# Nanobody design against a Rhizobium transcriptional regulator

The target, a transcriptional regulator from Rhizobium: MNDVGSSRNSLTQKSELEVLAVAAIREHRRLIAADEAVYKEWTRASADPSFSAAVLKSLQDEYVARQKKSEVQQEELSEIIDALGYIPEVPLDKHE

The starting binder, a nanobody: DVQLVESGGGLVHPGGSLRLSCAASGRTLGTFNVGWFRQAPGKDREFVAAIRAFSDITYYADSVQGRFTISRDNDKNSVYLQMNSLKPEDTAVYYCAAGRDPPRLPSAGGYPYWGRGTQVTVSS

The predicted pose of the binder on its target:
């Protein structure tokens, strides 16, 4: 049980956590953008009586499914960040 | 599982400034959407400002646009509300709230975690 081995394992674990955190932050941003698009469509359709009940149900089902996925992903991301101890810098996409 | 504590409230003259802080413990606040809400005596709680997790995207109520600025400092696990050009109408208890539900930033229903509030009084 050498201190060098312990230090190297710790640095390797942090490096691996940072890679996971960066990827998870990018995925989080993609998921939120998709969720907003579906939420917007569902809200618009709910206020317009010309949309059929089948269309409304389909949009609602999609929104619920996306929300569940995003919630799980955000919880996983939060656990990675808690273990890492900081939020790494991840630049926003310039095309936004 | 995240605890929020607001601070920085107080008494200030009209035209003055205050900076509110929302400090978090238990979880990393930068992973949450964070909102500020306020409630004056006899009135419903109203949205003030919000900031999205993992980005600099911010939202403001029309009544505070241009006077208030929300920001975050991940190193201190905190979110701030800089309030400038304060008016008597800004008098209220200010609450910090945190949540993860996408795109409910202005709605109180999207925030399961709330602080206990800090009093802001704008008076001559």
């Amino acid at each position: 049980m050498n201190d060098v081995g312990s230090s190297r394992n710790s640095l390797t674990q942090k490096s691996e956590l940072e890679v996971l955190a960066v990827a998870a932050i990018r995925e989080h941003r993609r998921l939120i953008a998709a969720d907003e698009a579906v939420y917007k469509e569902w809200t618009r359709a709910s206020a317009d009586p010309s949309f059929s009940a089948a269309v409304l149900k389909s949009l609602q089902d999609e929104y619920v499914a996306r929300q569940k996925k995003s919630e799980v992903q955000q919880e996983e991301l939060s656990e990675i960040i808690d273990a890492l101890g900081y939020i790494p810098e991840v630049p926003l996409d310039k095309h936004e | 599982d995240v605890q929020l504590v607001e601070s920085g409230g107080g008494l200030v003259h009209p035209g003055g400034s205050l900076r509110l802080s929302c400090a978090a413990s238990g979880r990393t606040l930068g992973t949450f959407n964070v909102g500020w809400f306020r409630q004056a005596p006899g009135k419903d709680r109203e949205f003030v400002a919000a900031i999205r997790a993992f980005s600099d995207i911010t939202y403001y109520a029309d009544s505070v646009q241009g006077r208030f600025t929300i920001s975050r400092d991940n190193d201190k696990n905190s979110v701030y509300l800089q309030m400038n050009s304060l008016k008597p109408e800004d008098t209220a208890v200010y609450y910090c709230a945190a949540g993860r539900d996408p795109p409910r930033l202005p709605s109180a229903g999207g925030y399961p975690y709330w602080g206990r509030g800090t009093q802001v009084t704008v008076s001559s």

The site is largely helical, drawing on target residues from Ile25 to Tyr39 and from Gln67 to Asp82, plus Ile87 in a loop. The nanobody meets it with three binding loops, CDR1, CDR2 and CDR3. Numbering runs sequentially along each chain and follows no antibody scheme.

None of these binders has been made or tested, so every structure and binding effect is a prediction. Each design adds one mutation to the incumbent, the best design so far, which at first is the starting nanobody.

## D101P

Problem: How would D101P, in CDR3, change the interaction with the target?

Solution: It is predicted to strengthen it, and this design becomes the incumbent. Binder Asp101 only grazes target Gln67, and proline makes no lasting contact. The gains lie elsewhere: binder Asn33 hydrogen-bonds to target Gln74, and binder Arg104 packs against target Glu36 and forms a salt bridge with it. Proline may stiffen the loop in a useful shape while removing a negative charge near an acidic surface.

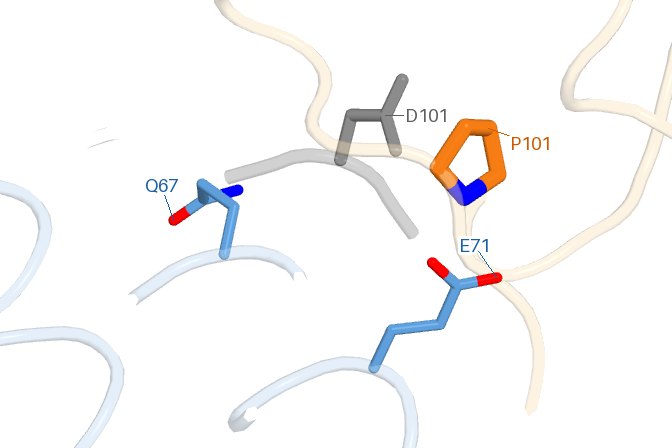
D101P near target Gln67 and Glu71, with the old side chain gray, the new one orange and target residues blue. These views use one predicted model apiece and draw its polar contacts as dashes; a bond that most other predictions lack is treated as absent in the text.

## R104W

Problem: Relative to the incumbent, would R104W, in CDR3, be expected to raise or lower binding?

Solution: Lower it, most likely, so Arg104 stays. The arginine lies against target Glu36 and Tyr39 and pairs with the glutamate's charge. With tryptophan, the nanobody has no reliable modelled placement. Losing the salt bridge may matter here, but there are no new contacts to check that against.

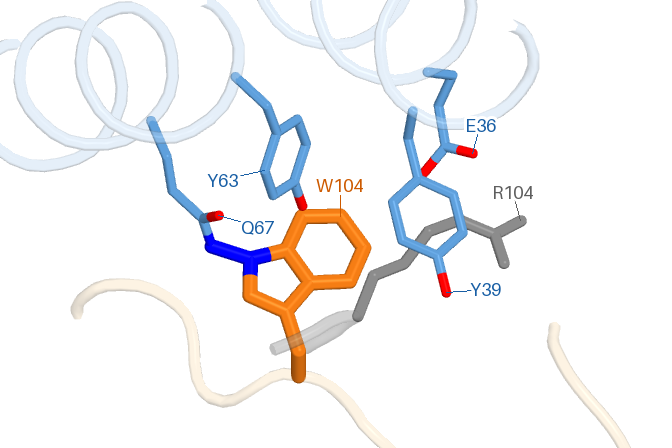
R104W with target Glu36, Tyr39, Tyr63 and Gln67.

## R100F

Problem: Does R100F, in CDR3, cost us anything in binding?

Solution: No, it brings a large predicted gain and gives a new incumbent. Binder Arg100 rests on target Glu71, Gln74 and Glu75 and hydrogen-bonds to Ser78. Phenylalanine gives up that bond but packs against all four. Binder Arg27 now bonds to Ser78 and Thr28 touches target Ile81, while binder Phe54 leaves Ile81 and Ile87. Polar side chains have nonpolar carbon stems, which probably offer a flat ring a good seat.

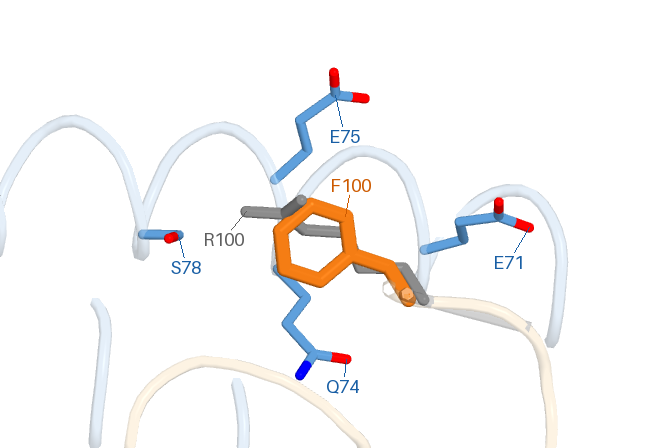
R100F with target Glu71, Gln74, Glu75 and Ser78.

## F100L

Problem: Good or bad for binding: F100L, in CDR3?

Solution: Very bad, by prediction, and Phe100 stays. Its ring spans target Glu71, Gln74, Glu75 and Ser78, whereas the leucine design finds no convincing pose. Hydrophobicity alone seems insufficient, perhaps because a smaller, branched side chain cannot cover the same surface.

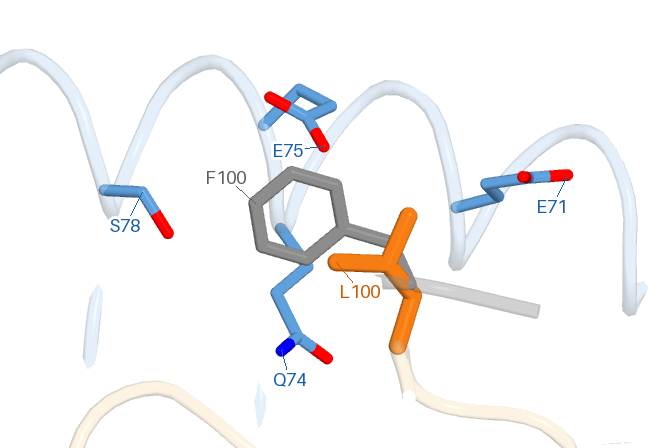
F100L with target Glu71, Gln74, Glu75 and Ser78.

## R104E

Problem: How would R104E, in CDR3, change the interaction with the target?

Solution: It likely wouldn't change the predicted binding, so the incumbent stands. Binder Arg104 now touches target Glu36, Tyr39 and Tyr63. Glutamate loses Glu36 and the salt bridge, but keeps Tyr39 and hydrogen-bonds to Tyr63. Binder Phe54 also loses its backbone hydrogen bond with target Arg29. Tolerance of a charge reversal suggests that the salt bridge is dispensable in this incumbent.

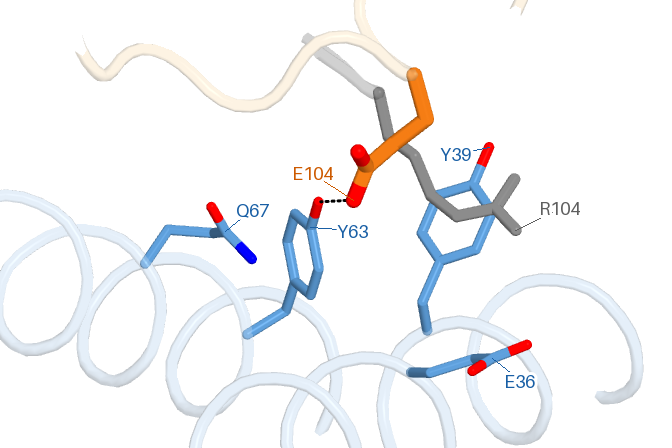
R104E with target Glu36, Tyr39, Tyr63 and Gln67.

## F100K

Problem: Would F100K, in CDR3, be expected to raise or lower binding?

Solution: Lower it sharply, most likely, so it is dropped. Lysine trades the ring's broad packing for a salt bridge with target Glu75. Binder Phe54 regains target Ile87, but Arg27 and Thr31 lose hydrogen bonds to target Ser78, and Thr28 leaves Ile81. An exposed charge pair apparently cannot replace the ring.

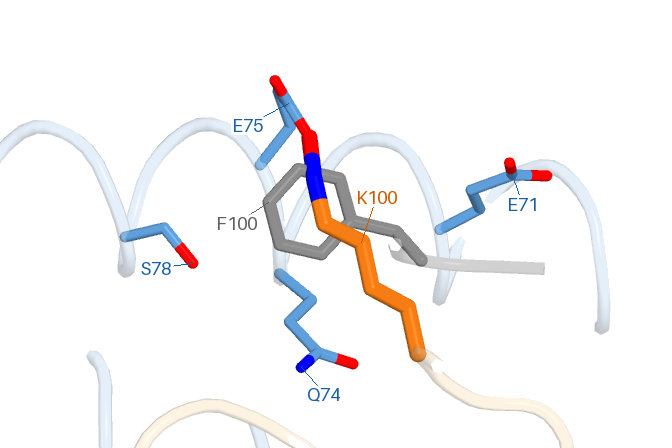
F100K with target Glu71, Gln74, Glu75 and Ser78.

## T31L

Problem: Does T31L, in CDR1, cost us anything in binding?

Solution: Yes, much of the predicted binding is lost, and Thr31 stays. The threonine hydrogen-bonds to target Ser78, makes a backbone hydrogen bond with Gln74, and nestles against Ser78, Ile81 and Ile87. The leucine design cannot be placed with confidence. Leucine lacks the hydroxyl and may be too bulky for this spot.

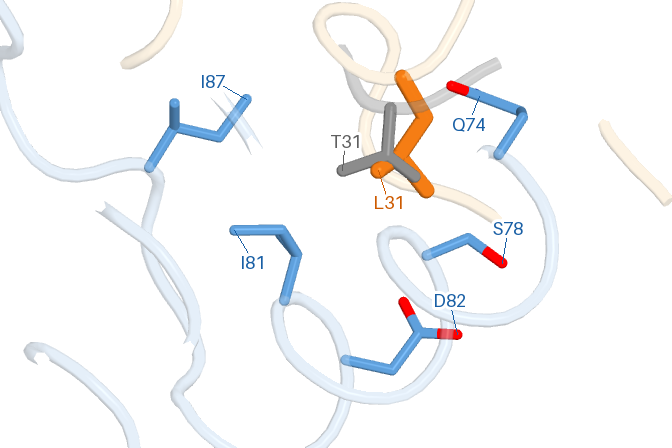
T31L with target Gln74, Ser78, Ile81, Asp82 and Ile87.

## F32L

Problem: Good or bad for binding: F32L, in CDR1?

Solution: Bad, with a large predicted loss, so the incumbent holds. Binder Phe32 only brushes target Gln74 and Ser78, and leucine brushes Gln74 alone. Binder Thr28 leaves target Ile81, while Phe54 gains Ile81 and Ile87, and Arg104 bonds to target Tyr39. These shifts do not explain the loss; the ring may support the loop from within.

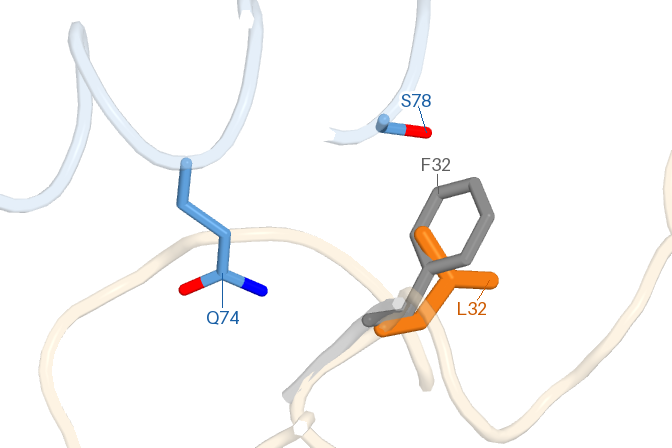
F32L with target Gln74 and Ser78.

## R104W

Problem: With Phe100 in place, how would R104W, in CDR3, change the interaction?

Solution: It is predicted to strengthen it, making this the incumbent. Tryptophan gives up arginine's salt bridge to target Glu36 and its contact with Tyr63, but spreads over Ile32, Asp35, Glu36 and Tyr39. Binder Phe54, Tyr59 and Leu105 gain packing against target Ile87, Glu36 and Tyr39, respectively.

The same mutation fared worse earlier, and the two backgrounds differ only by R100F. Perhaps Phe100 anchors CDR3 well enough for the large ring to settle on this partly nonpolar patch.

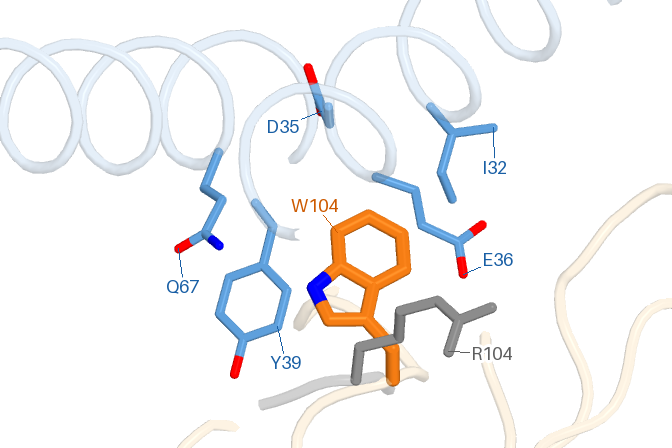
R104W with target Ile32, Asp35, Glu36, Tyr39 and Gln67, the old binder laid onto the new pose.

## F100Y

Problem: Would F100Y, in CDR3, be expected to raise or lower binding?

Solution: Lower it greatly, most likely, so Phe100 remains. Tyrosine keeps target Glu71, Gln74 and Glu75 but loses Ser78. Binder Asn33 loses its hydrogen bond to target Gln74, and Tyr59 stops packing against target Glu36. The added hydroxyl may be enough to unseat the ring.

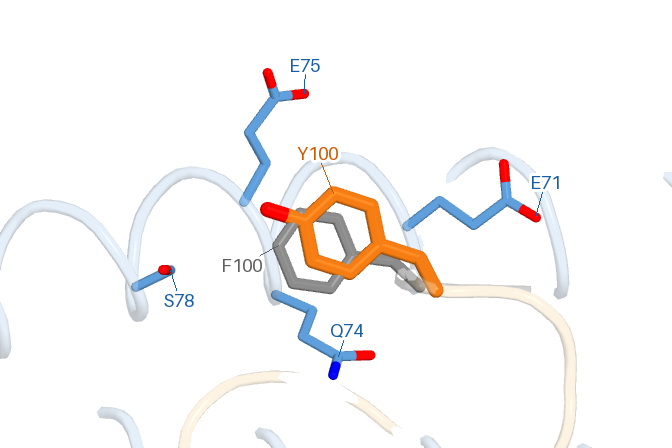
F100Y with target Glu71, Gln74, Glu75 and Ser78.

## G110S

Problem: Does G110S, in CDR3, cost us anything in binding?

Solution: No cost; predicted binding holds, though without a gain the incumbent keeps Gly110. Neither glycine nor serine makes a lasting contact with the target, and the loop appears to have room for a small side chain.

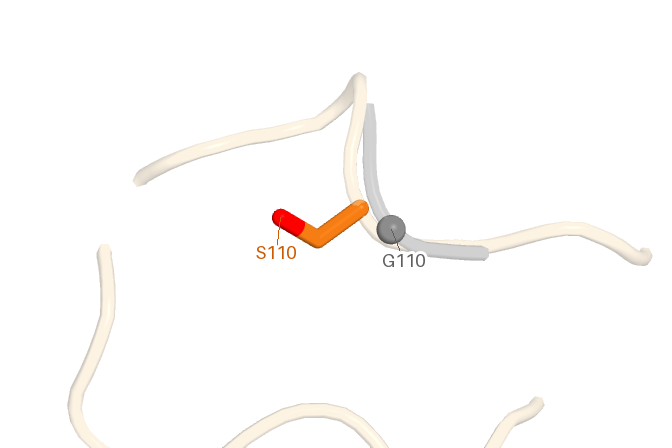
G110S, with no target residue close enough to be drawn.

## F54Q

Problem: Good or bad for binding: F54Q, in CDR2?

Solution: Very bad in the prediction, so it is discarded. Binder Phe54 sits among target Ile25, His28, Leu77 and Ile87 and makes a backbone hydrogen bond with Arg29. The glutamine design has no dependable pose. A polar amide is probably a poor match for this mostly hydrophobic pocket.

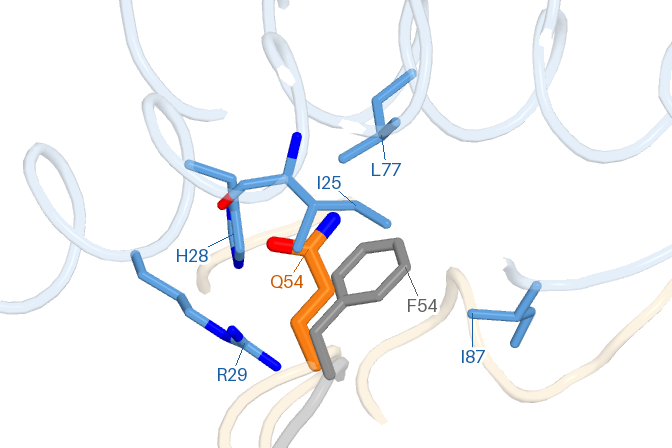
F54Q with target Ile25, His28, Arg29, Leu77 and Ile87, the variant laid onto the earlier design's pose.

## F54Y

Problem: How would F54Y, in CDR2, change the interaction with the target?

Solution: It is predicted to weaken it greatly, and Phe54 stays. Tyrosine keeps all of phenylalanine's contacts, yet binder Thr28 loses its hydrogen bonds to target Asp82, and Arg27 stops packing there. The hydroxyl may be costly to bury, or may nudge the nanobody enough to loosen CDR1.

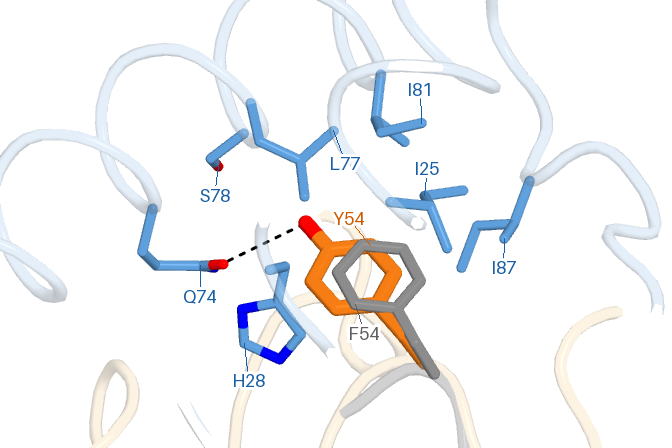
F54Y with target Ile25, His28, Leu77, Ile81 and Ile87.

## G30F

Problem: Would G30F, in CDR1, be expected to raise or lower binding?

Solution: Neither; it would likely leave binding unchanged, so Gly30 is kept. Glycine grazes target Ile87, while phenylalanine packs against it. Binder Asn74 also reaches Ile87, but binder Phe54 loses it, so the new contacts may simply replace an old one.

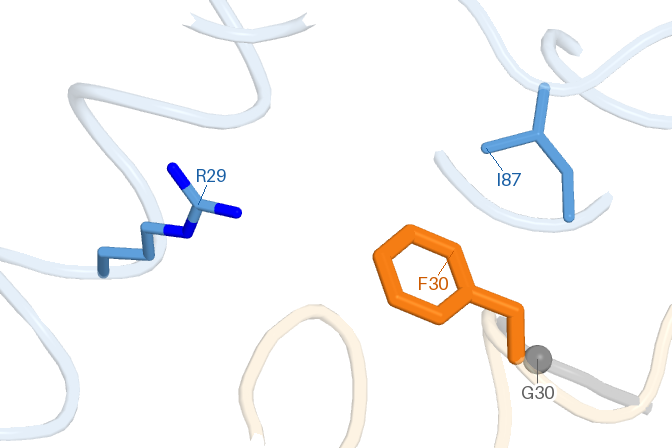
G30F with target Arg29 and Ile87.

## F100W

Problem: Does F100W, in CDR3, cost us anything in binding?

Solution: Yes, the predicted loss is large, and the incumbent stands. Tryptophan keeps target Gln74, Glu75 and Ser78 but loses Glu71. Hydrogen bonds from binder Thr31 and Asn33 to target Gln74 disappear, as does the one between binder Phe54 and target Arg29. The larger ring may push the neighboring loops out of position.

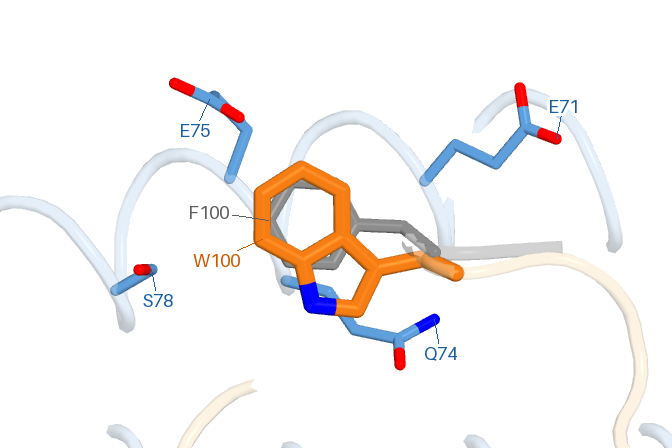
F100W with target Glu71, Gln74, Glu75 and Ser78.

## Y59R

Problem: Good or bad for binding: Y59R, on the CDR2 side?

Solution: Bad, by prediction, so Tyr59 stays. The tyrosine both packs against and hydrogen-bonds to target Glu36, while arginine makes no lasting contact despite its complementary charge. Binder Arg52 loses its own salt bridge to Glu36, and Trp104 leaves target Ile32. Two nearby arginines may repel each other.

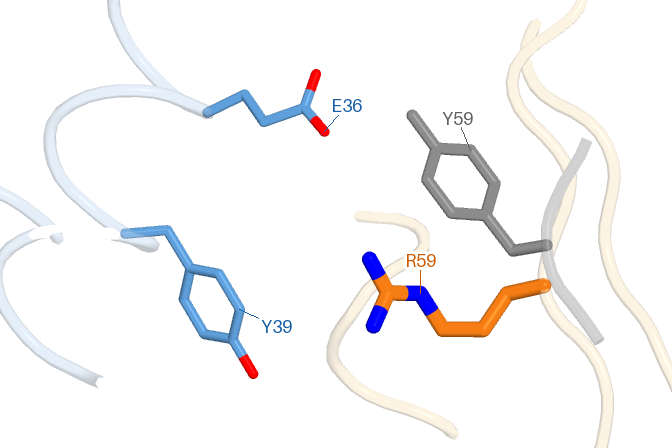
Y59R with target Glu36 and Tyr39.

## F100E

Problem: How would F100E, in CDR3, change the interaction with the target?

Solution: It is predicted to weaken it severely, and the incumbent holds. The ring's packing against target Glu71, Gln74, Glu75 and Ser78 gives way to a complex with no trustworthy pose. Glutamate lacks the flat surface and is probably repelled by Glu71 and Glu75.

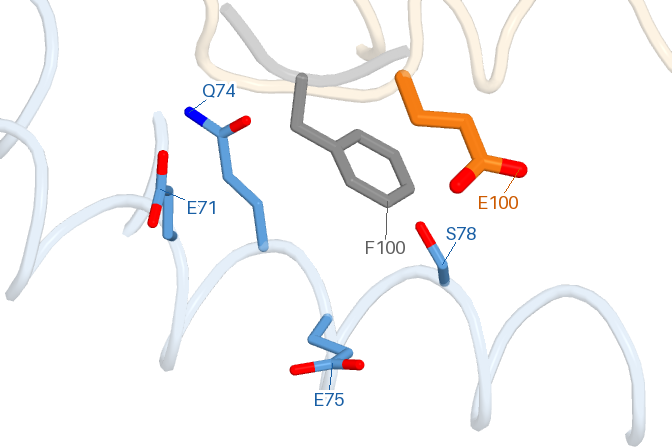
F100E with target Glu71, Gln74, Glu75 and Ser78.

## The final design

The best design carries D101P, R100F and R104W. It is predicted to bind far better than the starting nanobody, with a confidently modelled interface.

Its sequence: DVQLVESGGGLVHPGGSLRLSCAASGRTLGTFNVGWFRQAPGKDREFVAAIRAFSDITYYADSVQGRFTISRDNDKNSVYLQMNSLKPEDTAVYYCAAGFPPPWLPSAGGYPYWGRGTQVTVSS

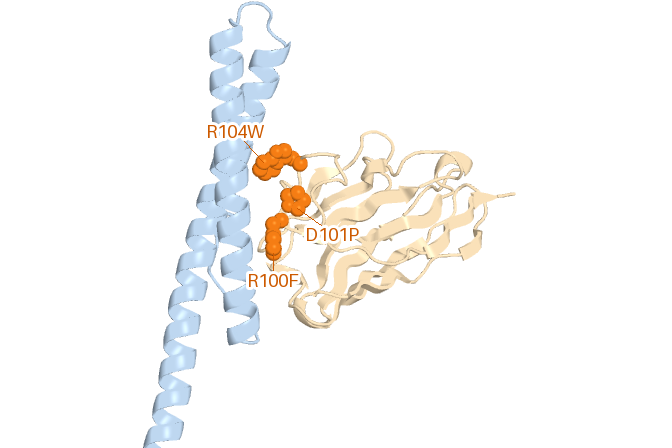
The final complex, with the target pale blue, the binder pale orange and the side chains that differ from the start as orange spheres.

## What this target wants from a binder

The predictions favor aromatic packing, even on this acidic surface. Binder position 100 calls for phenylalanine across target Glu71, Gln74, Glu75 and Ser78; arginine, leucine, lysine, tyrosine, tryptophan and glutamate all fare far worse. Position 54 also favors phenylalanine, over glutamine or tyrosine, in the pocket of target Ile25, His28, Leu77 and Ile87. Tryptophan at 104 suits target Ile32, Asp35, Glu36 and Tyr39, but helps only once Phe100 is present.

Around these rings, the models favor a small hydroxyl-bearing Thr31 at target Ser78 and Tyr59 at target Glu36. Binder Arg27 and Thr28 hold target Asp82, Asn33 bonds to Gln74, and Arg52 pairs with Glu36, though none of these four binder positions is varied here. Pro101 and Phe32 matter despite little direct contact, probably by shaping their loops, while positions 30 and 110 tolerate the mutations tried.

The predictions argue against adding positive charge merely because a glutamate is near, enlarging Thr31 to leucine, shrinking Phe32, or adding even a hydroxyl to Phe54 or Phe100.